The target is the Knr4/Smi1-like domain-containing protein from Sorangium cellulosum.

Target sequence: MERAEQALKCKLHPLHRRLLQEVGNGGFGPANGLIGLPGGKVDDDGRSVVELREQLFADPTGAGVPAQVVPLCDWGSGTWSCVDEDTGHVLMLDETGLTDTQISLHDWMADWVNGVLLAERLFTFEERSGINPFTKTPMIARLRSRPIGVPYRGRTS

Starting nanobody (VHH), numbered sequentially along the chain: QVQLQESGGGLVQAGGSLRLSCTASGRGYSINIMGWFRQAPGKEREFVATVFIKSGSTDYADSVKGRFTISRDNAKNTVYLQMNSLKPEDTAVYYCAAEATDIFDPRGTGIYWGQGTQVTVSS

Predicted complex (target, then binder):
Amino acid sequence: MERAEQALKCKLHPLHRRLLQEVGNGGFGPANGLIGLPGGKVDDDGRSVVELREQLFADPTGAGVPAQVVPLCDWGSGTWSCVDEDTGHVLMLDETGLTDTQISLHDWMADWVNGVLLAERLFTFEERSGINPFTKTPMIARLRSRPIGVPYRGRTS
Amino acid sequence: QVQLQESGGGLVQAGGSLRLSCTASGRGYSINIMGWFRQAPGKEREFVATVFIKSGSTDYADSVKGRFTISRDNAKNTVYLQMNSLKPEDTAVYYCAAEATDIFDPRGTGIYWGQGTQVTVSS
Repeated sequence: MERAEQALKCKLHPLHRRLLQEVGNGGFGPANGLIGLPGGKVDDDGRSVVELREQLFADPTGAGVPAQVVPLCDWGSGTWSCVDEDTGHVLMLDETGLTDTQISLHDWMADWVNGVLLAERLFTFEERSGINPFTKTPMIARLRSRPIGVPYRGRTS
Repeated sequence: QVQLQESGGGLVQAGGSLRLSCTASGRGYSINIMGWFRQAPGKEREFVATVFIKSGSTDYADSVKGRFTISRDNAKNTVYLQMNSLKPEDTAVYYCAAEATDIFDPRGTGIYWGQGTQVTVSS
């Protein structure tokens, strides 16, 4: 734990720490499961949360990685859940930046445990009517769109 | 979303063979169906072949039955179209397509298309 927090330059939120220590170092939770600290579950590219954060927030101009923001899981299509380790709020990262879901890590995990379809709470959806070219029947295509929430403001100054 | 990448197109003599490949990528989706469509200049896109990923069931357009074979490698999320006894009328851009469902939203089903690969059959 201490080595991972040193590499992240932040202290994990108490609930995040408990999840990784008491339930497991990743491999459970929403989406394809939490990505772990070094030694635990890695993402599809073999990264722990340490490497993943560095890559997701890399900025060639040197603008800072948000020190308190740590990835949680991969939703695919360039979208991740993250946590603000100071507040315990779940954030969503996509190509437009960070969105504060205003959902606590506690409630996010509770929803998953209770079988709630978290995607419905985290994303808007776009729907398009058309004909399925394989089956020749009407279909409504439904695609995940933008995260639901407000722009992330980070630490207050 | 699901991204599809075709390969294997090119120029071939009538009576020859080509094998097309299509690899699907994209985290968070389960692929239900993959297949091939083609579009010749000035014509509508037409169905060629399909495979249902779970069952392995296949279907073909009448114009290619007995000459084309679709197959899959589920470990690589890849389908192949083996095209034998090619004819000049098989000349077209061949498009890979997939029906895929968002594994995090079971109602989230869509149709995805590749950019196409040119097949030209000379007489």

All structures and binding outcomes here are computed predictions, not measurements.

The first mutant carries I33P in CDR1, where the isoleucine rests against the target's F134. Predicted affinity is higher, and I33P enters the parent sequence. Proline keeps the F134 contact, while the binder's T50 now also reaches F134 and its D105 settles against the target's A119 and E120. The compact ring may let the binder fit more closely around F134.

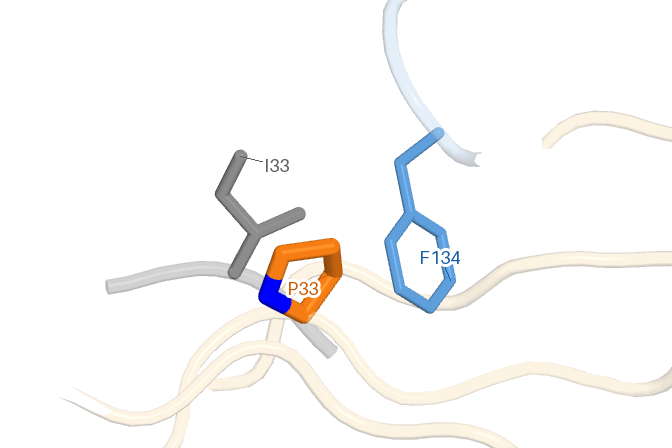
I33P beside the target's F134, with the old side chain in gray, the new one in orange and target residues in blue. Throughout, dashed lines are the polar contacts of just the one model drawn; the text counts only contacts that most of the models share.

A97M replaces a small CDR3 residue that also lies against the target's F134. The mutant has lower predicted affinity than the parent sequence. Methionine reaches both P133 and F134, but the binder's F37 and I111 lose their contact with F134. The longer side chain probably crowds a space that its neighbors already fill well.

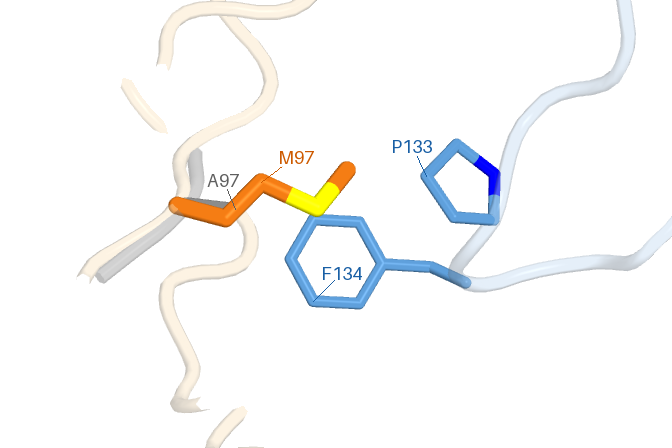
A97M with the target's P133 and F134.

R107G removes a CDR3 arginine that forms a salt bridge with the target's E120 and sits near the like-charged R142. Predicted affinity drops. Glycine only grazes R142, and the binder's D105 no longer touches the target's A119. The lost salt bridge seems to be worth more than any relief from repulsion.

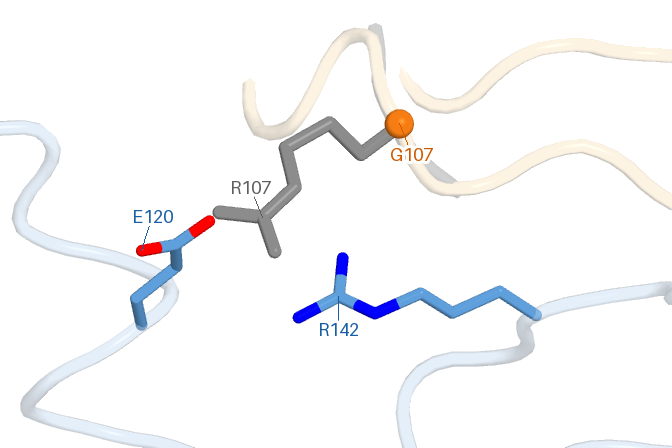
R107G with the target's E120 and R142.

The next mutant combines G26R in CDR1 with F104Y in CDR3. G26 has no steady contact with the target, whereas F104 lies against its A31, N32 and W75. Together the replacements lower predicted affinity. R26 touches the target's S77, and Y104 keeps the phenylalanine's contacts while adding a hydrogen bond to the N32 backbone. The binder's D105 loses contact with the target's E120, but the contacts do not clearly explain the decline, and either replacement could be responsible.

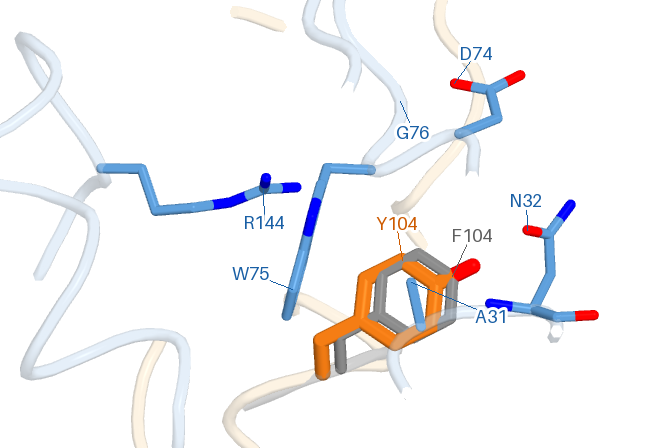
F104Y among the target's A31, N32, D74, W75, G76 and R144.

I111G strips the side chain from a CDR3 residue that packs against the target's P133, F134 and M139. Predicted affinity is far lower, and the model cannot place the binder with confidence. The isoleucine likely supplies essential hydrophobic packing, and a glycine may also leave the loop too flexible.

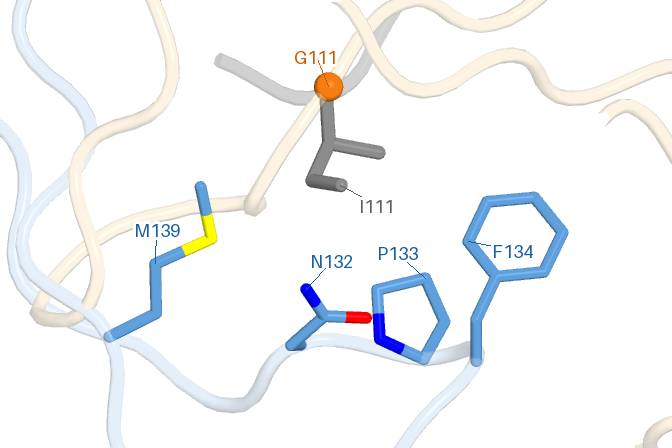
I111G overlaid on the parent pose, with the target's N132, P133, F134 and M139.

G110R alters the neighboring CDR3 position, where glycine only brushes the target's M139, A141 and L143. This gives lower predicted affinity. The arginine packs against L143, and the binder's D102 adds packing with the target's R144. However, the binder's D105 comes away from A119 and E120, and its T109 from M139. A large side chain here may disturb how the loop lies along the target's strand.

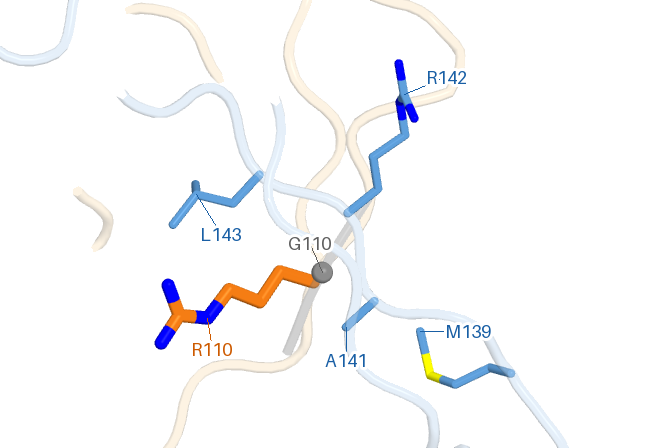
G110R with the target's M139, A141, R142 and L143.

G35Y in CDR1 is paired with D102Q in CDR3. G35 makes only glancing contact with the target's F134, and D102 forms a salt bridge with its R144. Predicted affinity falls sharply, leaving no reliable model of the complex. Tyrosine may be too large for the space beside F134, and neutral glutamine cannot keep the charge pair, but this mutant does not separate those effects.

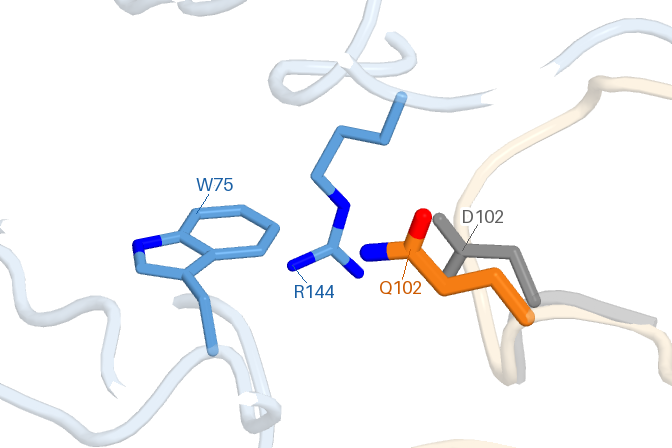
D102Q overlaid on the parent pose, with the target's W75 and R144.

Another mutant joins A97Q to F104Y, both in CDR3. In the parent sequence, A97 touches the target's F134 and F104 touches its A31, N32 and W75. The predicted affinity is much lower, and the binding pose is uncertain. Tyrosine at 104 allowed a defined pose when paired with G26R, so suspicion falls more on glutamine, which, like methionine, may crowd position 97. Neither replacement is tested alone.

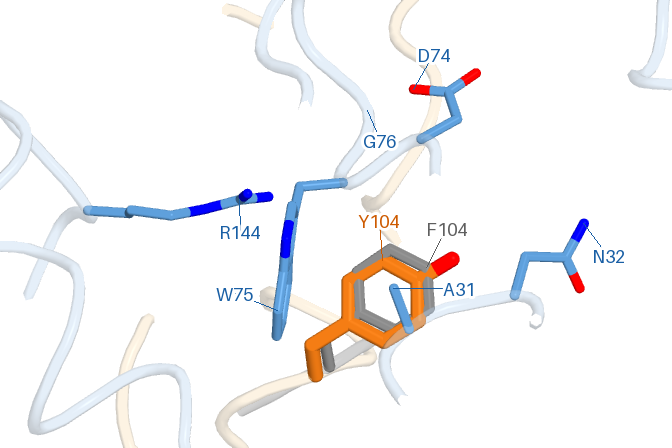
F104Y with the target's A31, N32, D74, W75, G76 and R144.

T50M in CDR2 comes with T109E in CDR3. T50 contacts the target's F134, while T109 lies against M139 and makes a backbone-to-backbone hydrogen bond with R142. Predicted affinity is about the same, and the parent sequence is kept. Both new residues preserve these contacts. Elsewhere, the binder's D102 gains packing with the target's R144 and its D105 loses packing with E120. Position 109 may be tolerant because its hydrogen bond uses only backbone atoms.

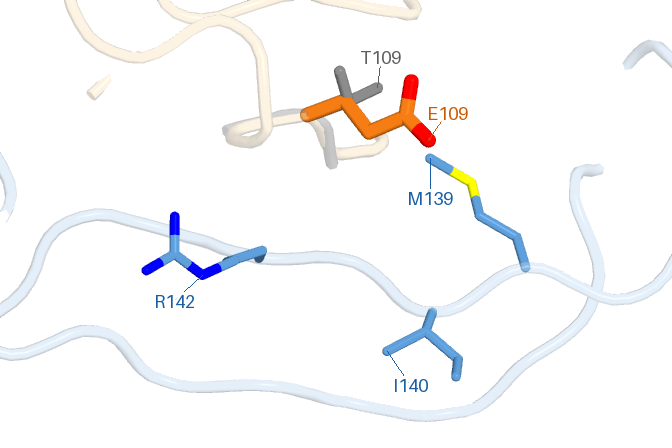
T109E with the target's M139, I140 and R142.

R27N and D102R change charged residues in CDR1 and CDR3. R27 forms salt bridges with the target's D45 and D74, hydrogen-bonds through its backbone to S77, and sits near the like-charged R47. D102 pairs with the target's R144. A large drop in predicted affinity follows, with no dependable pose. Asparagine gives up the charge that suits the acidic patch, and arginine at 102 would face another arginine, so either or both could be the cause.

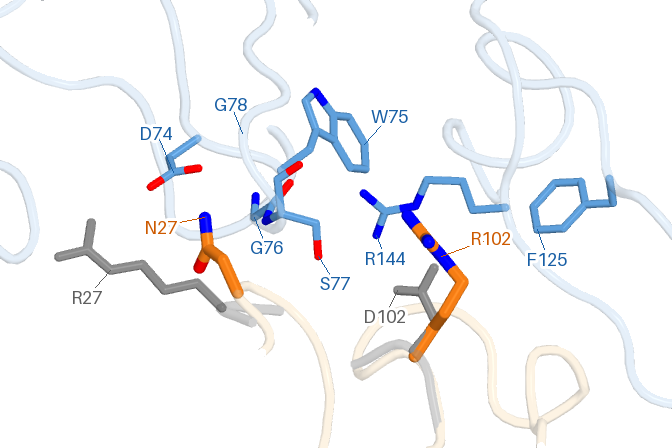
R27N and D102R overlaid on the parent pose, with target residues including D74, W75, S77 and R144.

P33Q replaces the CDR1 proline that lies against the target's F134. Predicted affinity is essentially unchanged, so proline stays. Glutamine also contacts F134. The binder's D102 gains packing with the target's R144, while its D105 loses A119 and E120 and its T109 loses M139. Position 33 apparently does not require a ring, and those lighter CDR3 contacts seem a poor guide to the outcome.

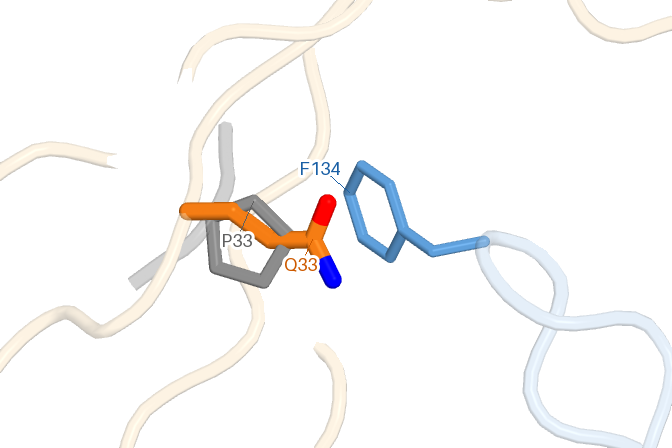
P33Q beside the target's F134.

P33Y is combined with D105N in CDR3. P33 touches the target's F134, and D105 forms a salt bridge with R142 while lying against A119 and the like-charged E120. For this pair, predicted affinity is far lower and the binder's position is unresolved. An aromatic ring may not fit beside F134, and asparagine cannot supply the charge that pairs with R142.

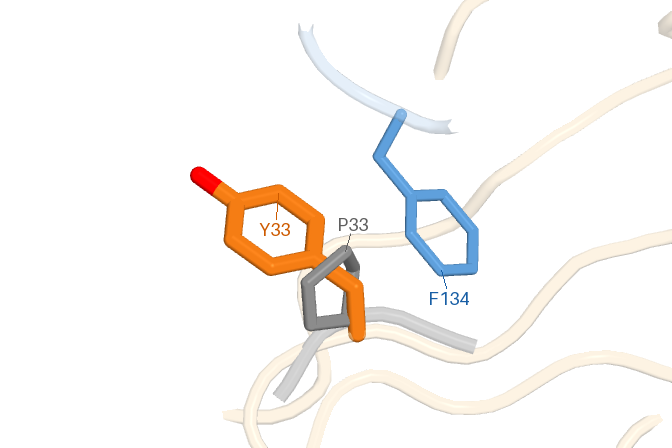
P33Y overlaid on the parent pose, beside the target's F134.

P33F, on its own, puts phenylalanine where the proline meets the target's F134. Predicted affinity is much lower, with no trustworthy pose. Since isoleucine, proline and glutamine are all accommodated, the likely problem is the broad, rigid aromatic ring. Tyrosine could therefore account for the previous result by itself, which leaves the effect of D105N unknown.

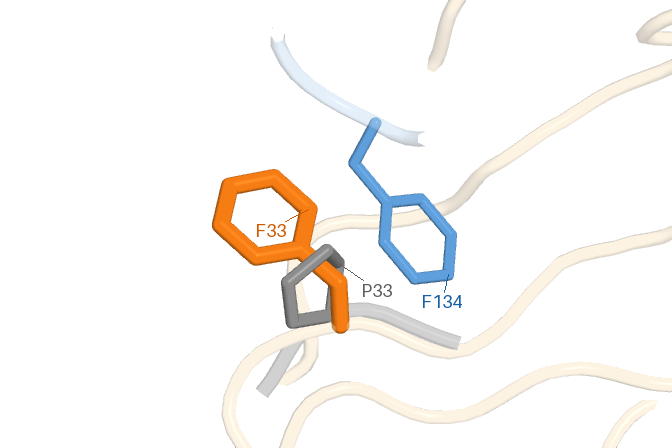
P33F overlaid on the parent pose, beside the target's F134.

G28K in CDR1 is paired with S55D in CDR2. G28 just skims the target's W75 and G76, and S55 has no steady target contact. Predicted affinity rises, and both replacements join the parent sequence. K28 forms a salt bridge with the target's D44, hydrogen-bonds to its N32 and packs against G76. The binder's R27 loses its salt bridge with D74 but also its close approach to the target's R47. D55 still makes no steady contact, so lysine in this acidic region is the likelier source of the gain, though it is not tested alone.

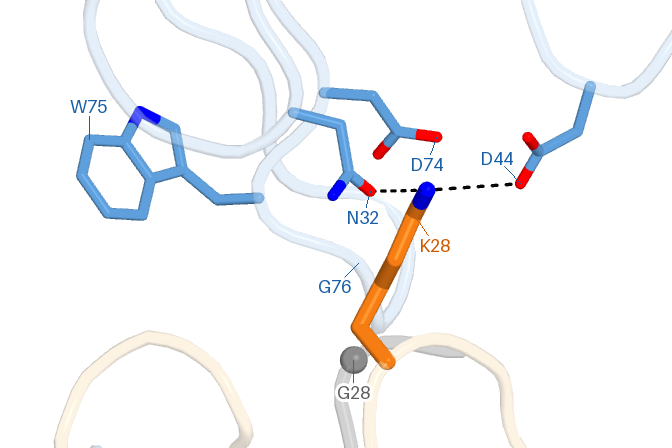
G28K among the target's N32, D44, D74, W75 and G76.

K28Y replaces that lysine, which engages the target's N32, D44 and G76. The mutant's predicted affinity is far lower, and no convincing pose emerges. Glycine was tolerated here without a charge, so the lost salt bridge is probably only part of the reason. The bulky ring may not fit where a slender lysine does.

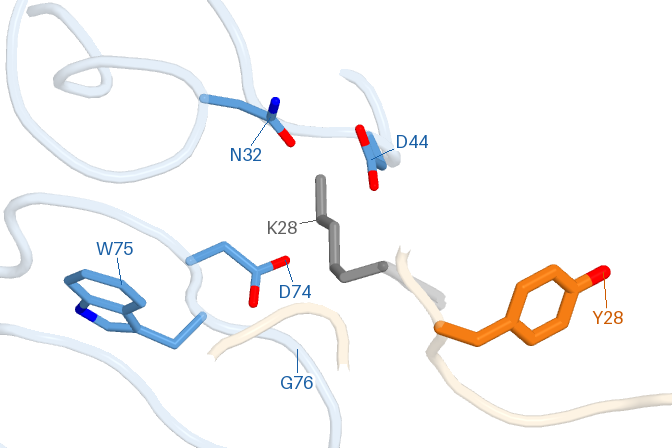
K28Y overlaid on the parent pose, with the target's N32, D44, D74, W75 and G76.

G108T adds a side chain at a CDR3 position that has only faint contact with the target's R142. Predicted affinity is higher, and G108T is carried into the parent sequence. Threonine packs against the target's F125 and L143 and hydrogen-bonds to R142, so its mixed nonpolar and polar character seems to suit the site. The binder's R107 loses packing with E120 but keeps that salt bridge and is no longer close to R142. The binder's T109 loses contact with M139, and its K28 gains packing with the target's N32.

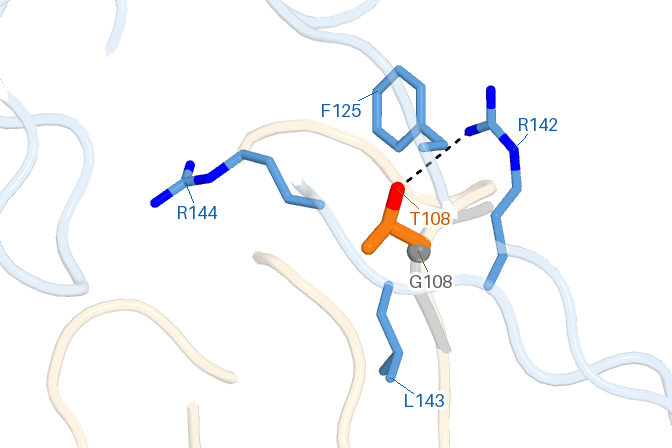
G108T with the target's F125, R142, L143 and R144.

E99D and D102E shorten one acidic CDR3 side chain and lengthen another. E99 hydrogen-bonds to the target's N132 and packs against F134, while D102 forms the salt bridge with R144. Predicted affinity falls steeply, and the complex cannot be modelled confidently. Both charges are preserved, which suggests that reach and geometry matter at one or both positions.

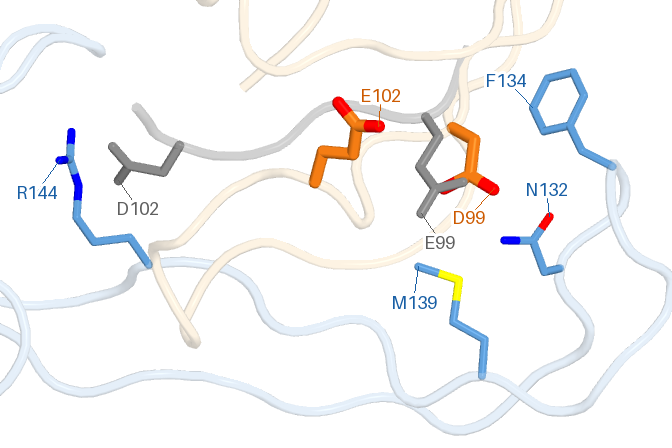
E99D and D102E overlaid on the parent pose, with the target's N132, F134, M139 and R144.

The best design carries G28K, I33P, S55D and G108T. Its predicted affinity is far higher than that of the starting nanobody, and its interface is modelled with confidence.

Final sequence: QVQLQESGGGLVQAGGSLRLSCTASGRKYSINPMGWFRQAPGKEREFVATVFIKDGSTDYADSVKGRFTISRDNAKNTVYLQMNSLKPEDTAVYYCAAEATDIFDPRTTGIYWGQGTQVTVSS

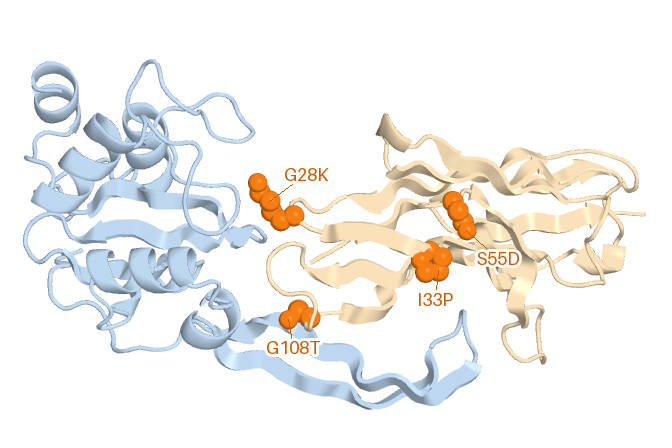
The whole final complex, with the target in pale blue, the binder in pale orange and the side chains that differ from the start as orange spheres.

The predictions favor a binder that fits closely around the target's P133 and F134, using P33, F37, T50, A97, E99, I111 and W113. They favor a substantial hydrophobic side chain at 111, a small one at 97, and proline or glutamine at 33. Along the target's strand around R142, the preferred arrangement has threonine at binder position 108, a backbone hydrogen bond from 109 and glycine at 110. The binder's F104 covers the target's A31, N32 and W75, and tyrosine there brings no gain in the combinations tried.

Around this packing, the predictions favor complementary charges: the binder's R27 and K28 toward the target's D44 and D45, and its R107 toward E120. The binder's D102 and D105 pair with the target's R144 and R142. These aspartates, R27 and E99 look worth keeping, although each is changed only alongside another replacement. The changes to avoid, as predicted, are aromatic rings at 28 and 33, long side chains at 97 and 110, and glycine at 107 or 111, with bulk at 35 also suspect.